Client: The target is a MoaD/ThiS family protein from Nocardia. Its site combines strand residues, neighbouring loops and short helices, and the C-terminal tail.

The target sequence is: MTTVTFTVPPSWNTETPMTELSCEATTVGEALTWFCDRYPVLQKRFMTDDRRIAAWALVCLNHIDVRTLHGLDTPITHPGSEIQLLAALMGG

The starting minibinder, 73 residues long, is: SQAIKNKIYEMAEKILDIYEELQKDPKYMKEFEREFKKFEKVAKKHPEEKLGQIMYRHIRDFGEEFKEEMANQ

In silico complex, binder last:
Amino acid sequence: MTTVTFTVPPSWNTETPMTELSCEATTVGEALTWFCDRYPVLQKRFMTDDRRIAAWALVCLNHIDVRTLHGLDTPITHPGSEIQLLAALMGG
Amino acid sequence: SQAIKNKIYEMAEKILDIYEELQKDPKYMKEFEREFKKFEKVAKKHPEEKLGQIMYRHIRDFGEEFKEEMANQ
């Protein structure tokens, strides 16, 4: 289990206040599951209903697009890792 | 540095909104290119912002894929 912190577009905080942006996870998929369980209104911005990363979204682990790694199975191995999210503002 | 990151996010989010409209209607192509050029200038001005560089490449590739699709009509 490794602590990972999310960095999200500032606009997301307007829709739902985000006071908790860190979790313990072993993979990117585990971390994103925590994020979507915690902030379910945001899931459709960057993930499909079947929990795949949306085509128009960007998910990075430590500034590396996870699609170039192992996607949701990408391991989180370094304490203080960061996941960066970007999606369309009005997506849907 | 945080102000620059916020600006990069705002510009990238706006461009992705326009790109979604472009998928529905080609008339948005000029607006997409205009906003992308603005974003390109900001990204190039701040090469130390790694997330900005990744977003720039991601959005650039979307635009190129769309242009290829239009050329095959």

How do they meet?

Consultant: Every structure and outcome here is computed, so nothing said about binding rests on measurement. The binder's first helix lies against target Val8 to Ser11 and Leu86 to Met90. Its third helix faces target Trp56, Leu58, Cys60 and His63. Each variant is compared with the baseline, the best design so far.

Client: What happens with binder Tyr19 to Ile?

Consultant: It is level with the baseline by the score. Both side chains only graze target Trp56 from the first helix, so the ring seems to contribute little in this setting. Tyr19 stays.

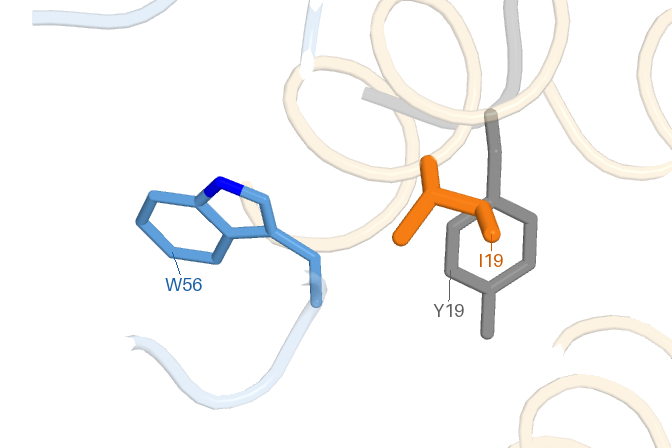
Binder Tyr19 to Ile beside target Trp56, with the old side chain gray, the new one orange and target residues blue. These views use one predicted model apiece and draw its polar contacts as dashes; the discussion ignores those that don't recur across predictions.

Client: And Asp17 to Asn, on the same binder helix?

Consultant: The score is about the same, and Asp17 remains. Aspartate rests against target Leu89 and Met90 and hydrogen bonds to the backbone of both. Asparagine keeps the Leu89 bond and lies against target Ala88 and Leu89, suggesting the charge is dispensable.

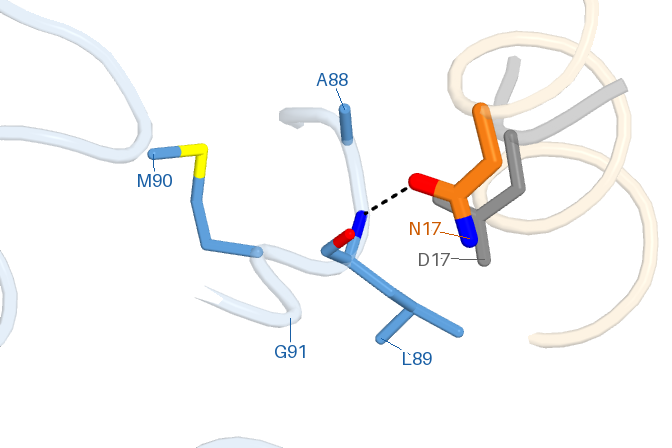
Binder Asp17 to Asn, with target Ala88, Leu89, Met90 and Gly91.

Client: What about shortening binder Glu20 to Asp?

Consultant: That is a tie, so the baseline stands. Glutamate, on the first helix, only skims target Trp56, Ala88, Gly91 and Gly92, and aspartate skims just the glycines. Exchanging one loosely placed acid for another apparently matters little.

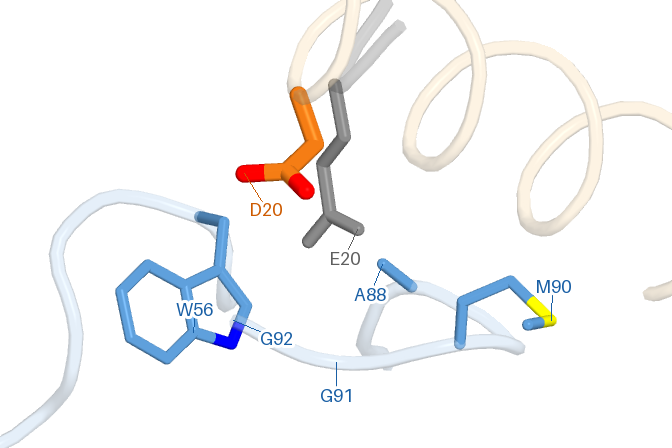
Binder Glu20 to Asp, near target Trp56, Ala88, Gly91 and Gly92.

Client: How does binder Tyr9 to Val fare?

Consultant: It is inferior by the score and is dropped. The tyrosine reaches from the first helix to target Val8, Pro9, Pro10 and Leu86. With valine, the binder cannot be placed reliably. Aromatic rings fit well against prolines, and valine is probably too short to cover that surface.

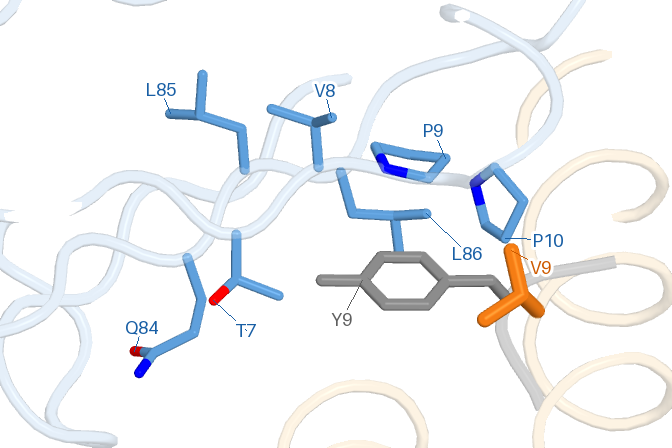
Binder Tyr9 to Val, among target Val8, Pro9, Pro10 and Leu86.

Client: And binder Glu13 to Trp, one turn along?

Consultant: By the score this variant is inferior too, so Glu13 stays. Glutamate lies against target Pro9 and Leu89 and hydrogen bonds to target Ser11. Tryptophan gives no dependable arrangement to inspect, but its bulk or the loss of that bond could be responsible.

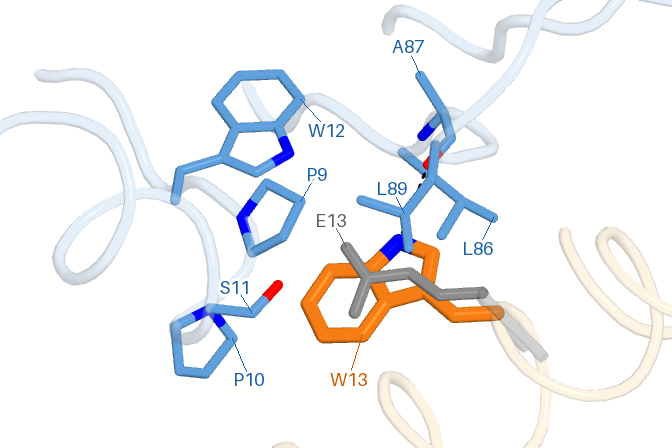
Binder Glu13 to Trp, with target Pro9, Ser11, Trp12 and Leu89.

Client: What does binder Asp17 to Leu do?

Consultant: It leaves the score essentially unchanged and is not kept. Leucine still touches target Leu89, but its side chain cannot hydrogen bond to the tail's backbone. Either those bonds add little, or nonpolar contact makes up for them.

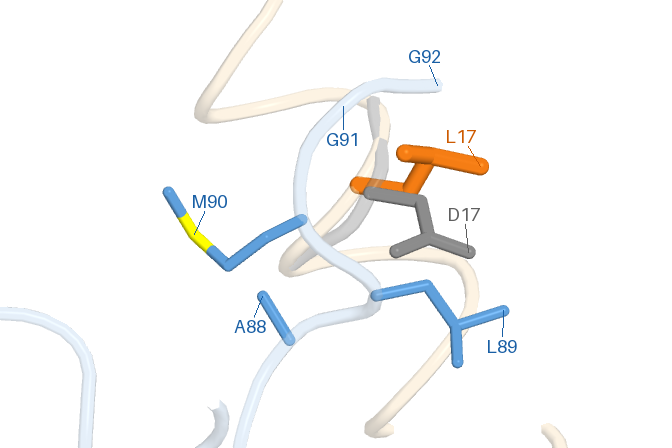
Binder Asp17 to Leu, alongside target Ala88 through Gly92.

Client: On the binder's third helix, what about Lys50 to Leu?

Consultant: The two are comparable by the score, and Lys50 remains. The long lysine side chain leans on target His63, whereas leucine hardly reaches it. Loosening that contact has no evident cost in this baseline.

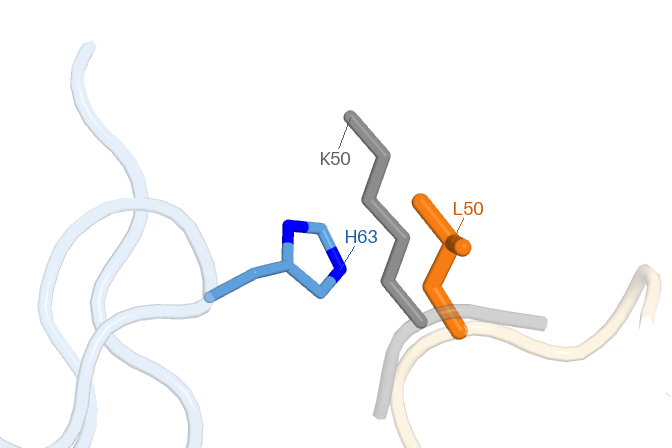
Binder Lys50 to Leu, next to target His63.

Client: And binder Gln23 to Met?

Consultant: The score shows no real difference, so the baseline holds. Neither side chain makes lasting contact with the target from this first-helix position, which presumably leaves methionine's nonpolar surface without a partner.

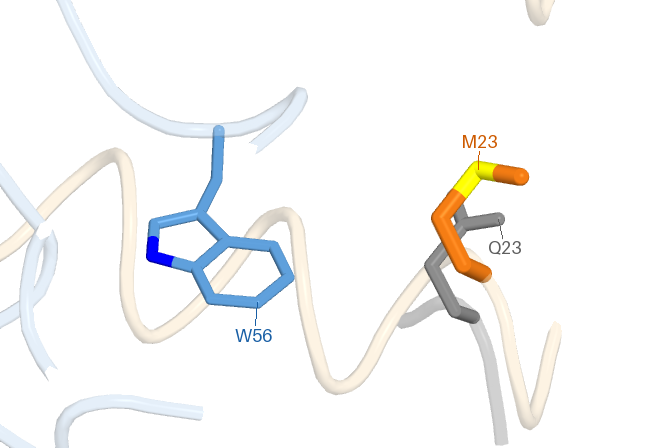
Binder Gln23 to Met, shown with target Trp56.

Client: How about Asn6 to Leu, early in the binder's first helix?

Consultant: It ties with the baseline, and Asn6 stays. Asparagine brushes target Pro10, while leucine settles against it more fully. The pairing is chemically reasonable, but an added contact does not necessarily improve a design.

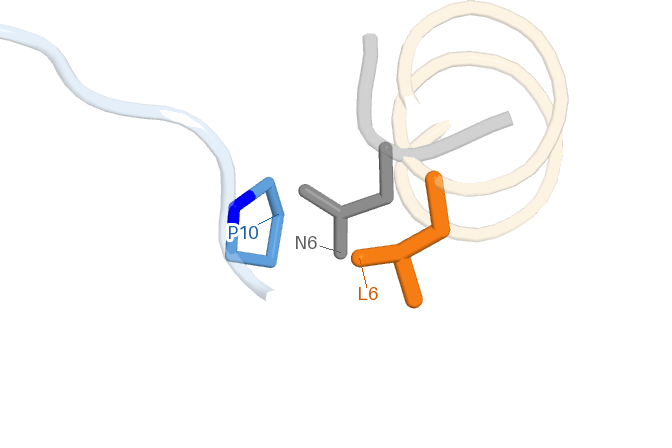
Binder Asn6 to Leu, beside target Pro10.

Client: What comes of binder Glu13 to Asn?

Consultant: The variant is inferior by the score and is set aside. Its placement on the target is uncertain. Asparagine can hydrogen bond, but it is shorter and uncharged, so it may fail to reach target Ser11 while lying against Pro9 and Leu89 as glutamate does.

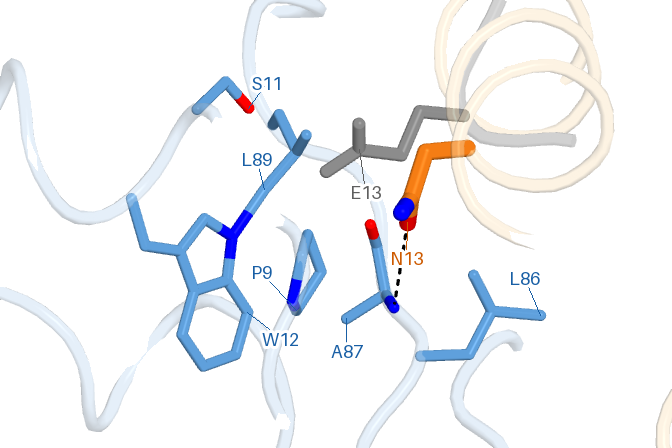
Binder Glu13 to Asn, amid target Pro9, Ser11 and Leu89.

Client: And Ile54 to Thr, in the binder's third helix?

Consultant: This one is superior by the score and becomes the baseline. Isoleucine contacts target Leu58, Cys60 and His63, while threonine keeps only His63. A smaller or more polar side chain may sit more comfortably here, but the contacts alone do not explain the gain.

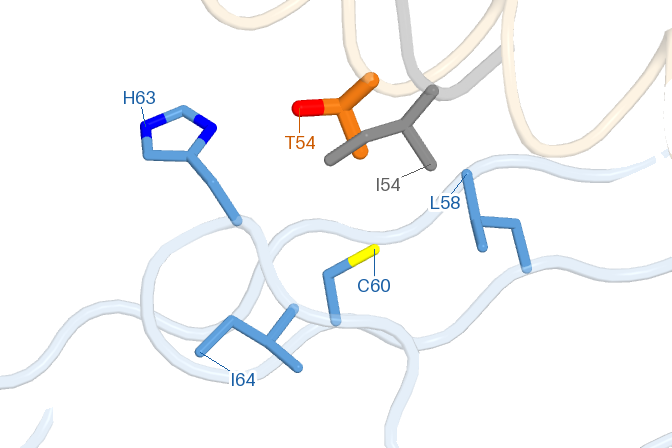
Binder Ile54 to Thr, with target Leu58, Cys60 and His63.

Client: With Thr54 in place, what does binder Phe62 to Leu do?

Consultant: It is far superior by the score, so Leu62 is carried forward too. This third-helix phenylalanine lies against target Trp56 in the starting design, but in the Thr54 baseline it only grazes target Ala55, Ala57 and Arg67. Leucine lightly touches target Ala55 and Trp56.

The clearer changes are elsewhere. Binder Thr54 gains contact with target Leu58 and Cys60, and binder Glu20 with target Ala88, although binder Tyr9 loses target Leu86. The smaller side chain may let the helices seat better.

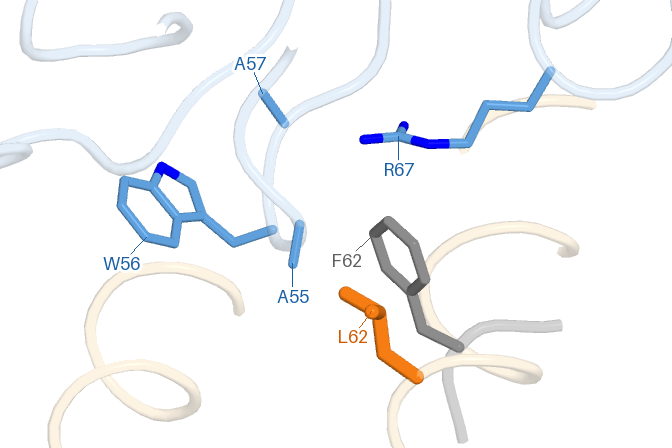
Binder Phe62 to Leu, near target Ala55, Trp56, Ala57 and Arg67.

Client: What about binder Thr54 to Val on that baseline?

Consultant: It comes out even, and Thr54 stays. Threonine now touches target Leu58, Cys60 and Asp65 and hydrogen bonds to the backbone of target His63. Valine keeps only Leu58 and Cys60, and binder Met55 loses target Leu58. Since valine and threonine are similar in shape, size may matter more than the hydroxyl.

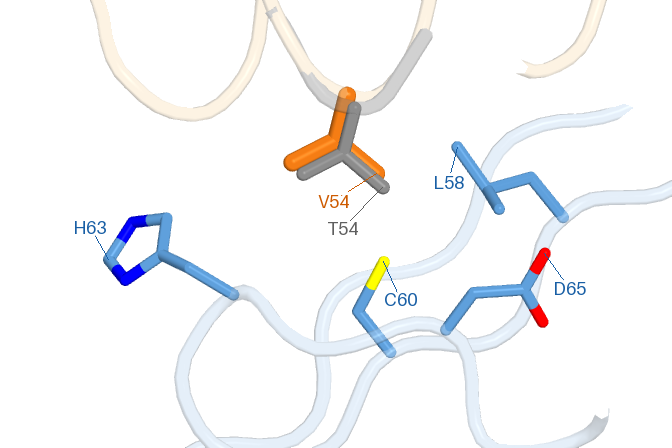
Binder Thr54 to Val, with target Leu58, Cys60, His63 and Asp65.

Client: And binder Glu13 to Leu?

Consultant: By the score it is far inferior, and Glu13 is retained. No trustworthy model of the complex emerges. Leucine could in principle suit target Pro9 and Leu89, but it offers no hydrogen bond to Ser11. Together with tryptophan and asparagine, this suggests the position needs both glutamate's reach and its polar tip.

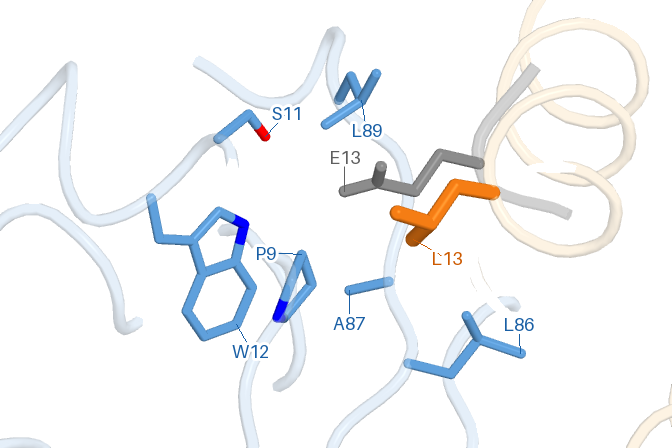
Binder Glu13 to Leu, near target Pro9, Ser11 and Leu89.

Client: How does binder Asn6 to Gln compare?

Consultant: It is on a par with the baseline and is not adopted. The longer amide still only brushes target Pro10. Binder His58 gains contact with target Ala57, without evident benefit.

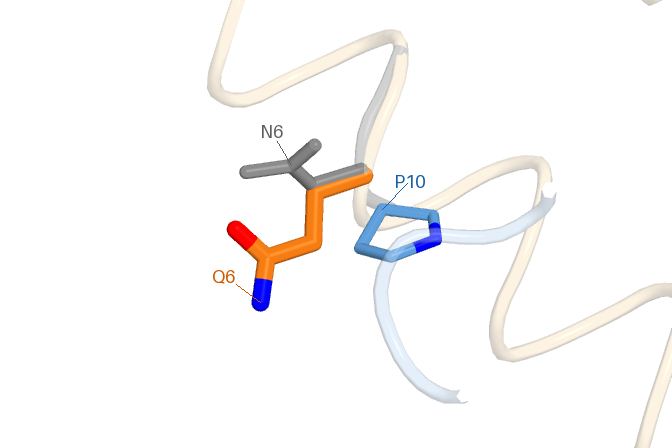
Binder Asn6 to Gln, next to target Pro10.

Client: And binder Lys50 to Asn?

Consultant: That mutation is inferior by the score, so Lys50 stays. Both residues lie against target His63, leaving the loss unexplained by contacts. Leucine's tie in an earlier baseline argues against a need for charge. Perhaps asparagine offers too little nonpolar surface or supports the helix less well.

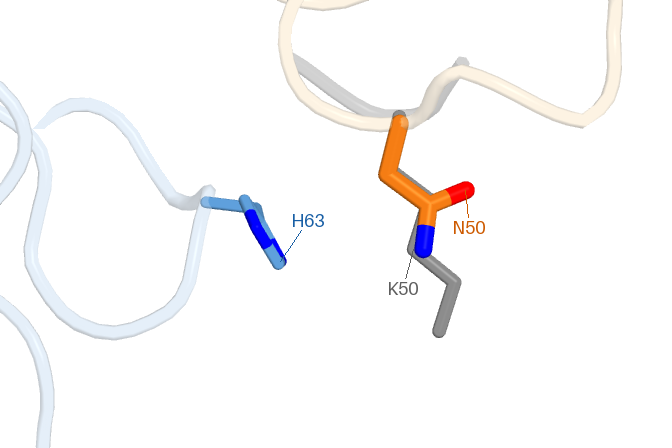
Binder Lys50 to Asn, beside target His63.

Client: What happens with binder Glu20 to Leu?

Consultant: The variant is far superior by the score, and Leu20 joins Thr54 and Leu62 in the baseline. Glutamate rests on target Ala88, while leucine engages both Ala88 and Trp56. A nonpolar side chain probably suits that methyl group and indole ring, and avoids the cost of partly burying a charge. That also fits the tie with aspartate, which keeps the charge.

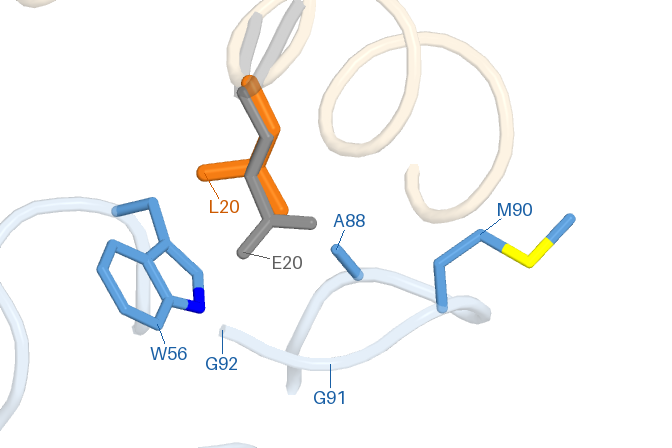
Binder Glu20 to Leu, with target Trp56, Ala88 and Met90 through Gly92.

Client: From there, what about binder Asp17 to Trp?

Consultant: The score hardly moves, and Asp17 remains. Aspartate touches target Ala88, Leu89 and Met90 and bonds to the backbone of the latter two. Tryptophan touches only Leu89, while a backbone hydrogen bond appears between binder Glu13 and target Leu89. The tail seems to accept quite different neighbours here.

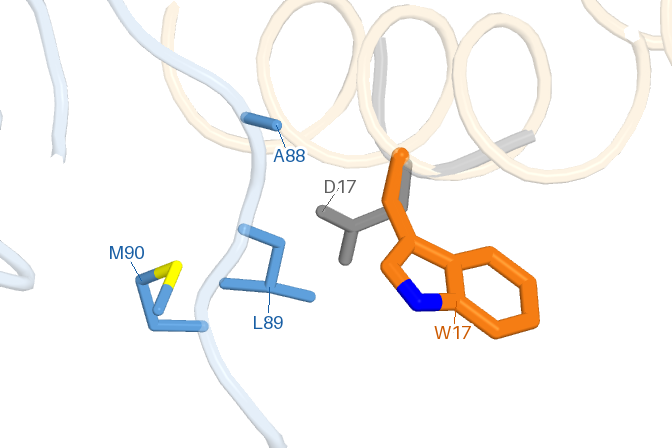
Binder Asp17 to Trp, alongside target Ala88, Leu89 and Met90.

Client: And binder Thr54 to Val, now that Leu20 is present?

Consultant: Once more it is level by the score, so Thr54 stays. Valine keeps target Leu58 and Cys60 but gives up Asp65 and the His63 backbone bond, and this time binder Leu51 loses target Cys60. The hydroxyl again looks optional.

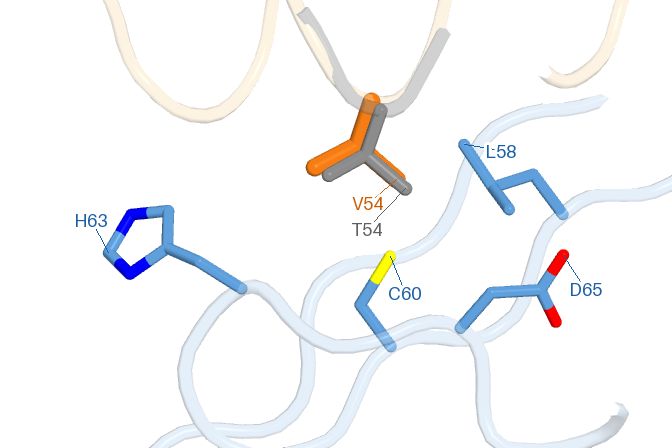
Binder Thr54 to Val, among target Leu58, Cys60, His63 and Asp65.

Client: Which design is best overall?

Consultant: The one combining Ile54 to Thr, Phe62 to Leu and Glu20 to Leu. It is far superior to the start by the score, and its interface is predicted with confidence.

Its sequence is: SQAIKNKIYEMAEKILDIYLELQKDPKYMKEFEREFKKFEKVAKKHPEEKLGQTMYRHIRDLGEEFKEEMANQ

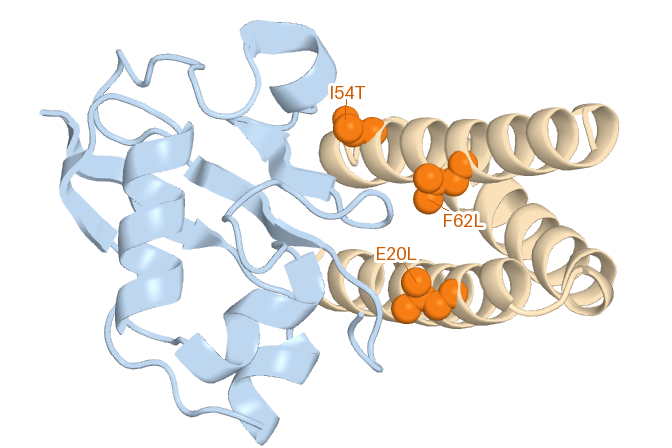
The whole final complex, with the target pale blue, the binder pale orange and side chains that differ from the start as orange spheres.

Client: So what does this target want from a binder?

Consultant: On the first helix, the predictions favor a large ring like Tyr9 against target Val8, Pro9 and Pro10, Glu13 reaching target Ser11, and nonpolar Leu20 against target Trp56 and Ala88. On the third, they favor a compact threonine or valine at position 54, facing target Leu58 and Cys60, and leucine over phenylalanine at 62. Lysine serves at binder position 50, beside target His63.

Binder Ala12, Leu16, Leu51 and Met55 supply nonpolar contact across target Leu58, Cys60, Gln84 and Leu86 to Ala88, and binder His58 hydrogen bonds to the backbone of target Trp56 and Ala57. No variant changes these, so their importance is inferred from the modelled structure alone. Binder positions 6, 17, 19 and 23 tolerate the mutations tried, without gain.

For predicted binding, avoid shrinking the binder's Tyr9 to valine, replacing Glu13 with tryptophan, asparagine or leucine, putting asparagine at 50, or leaving an acid at 20.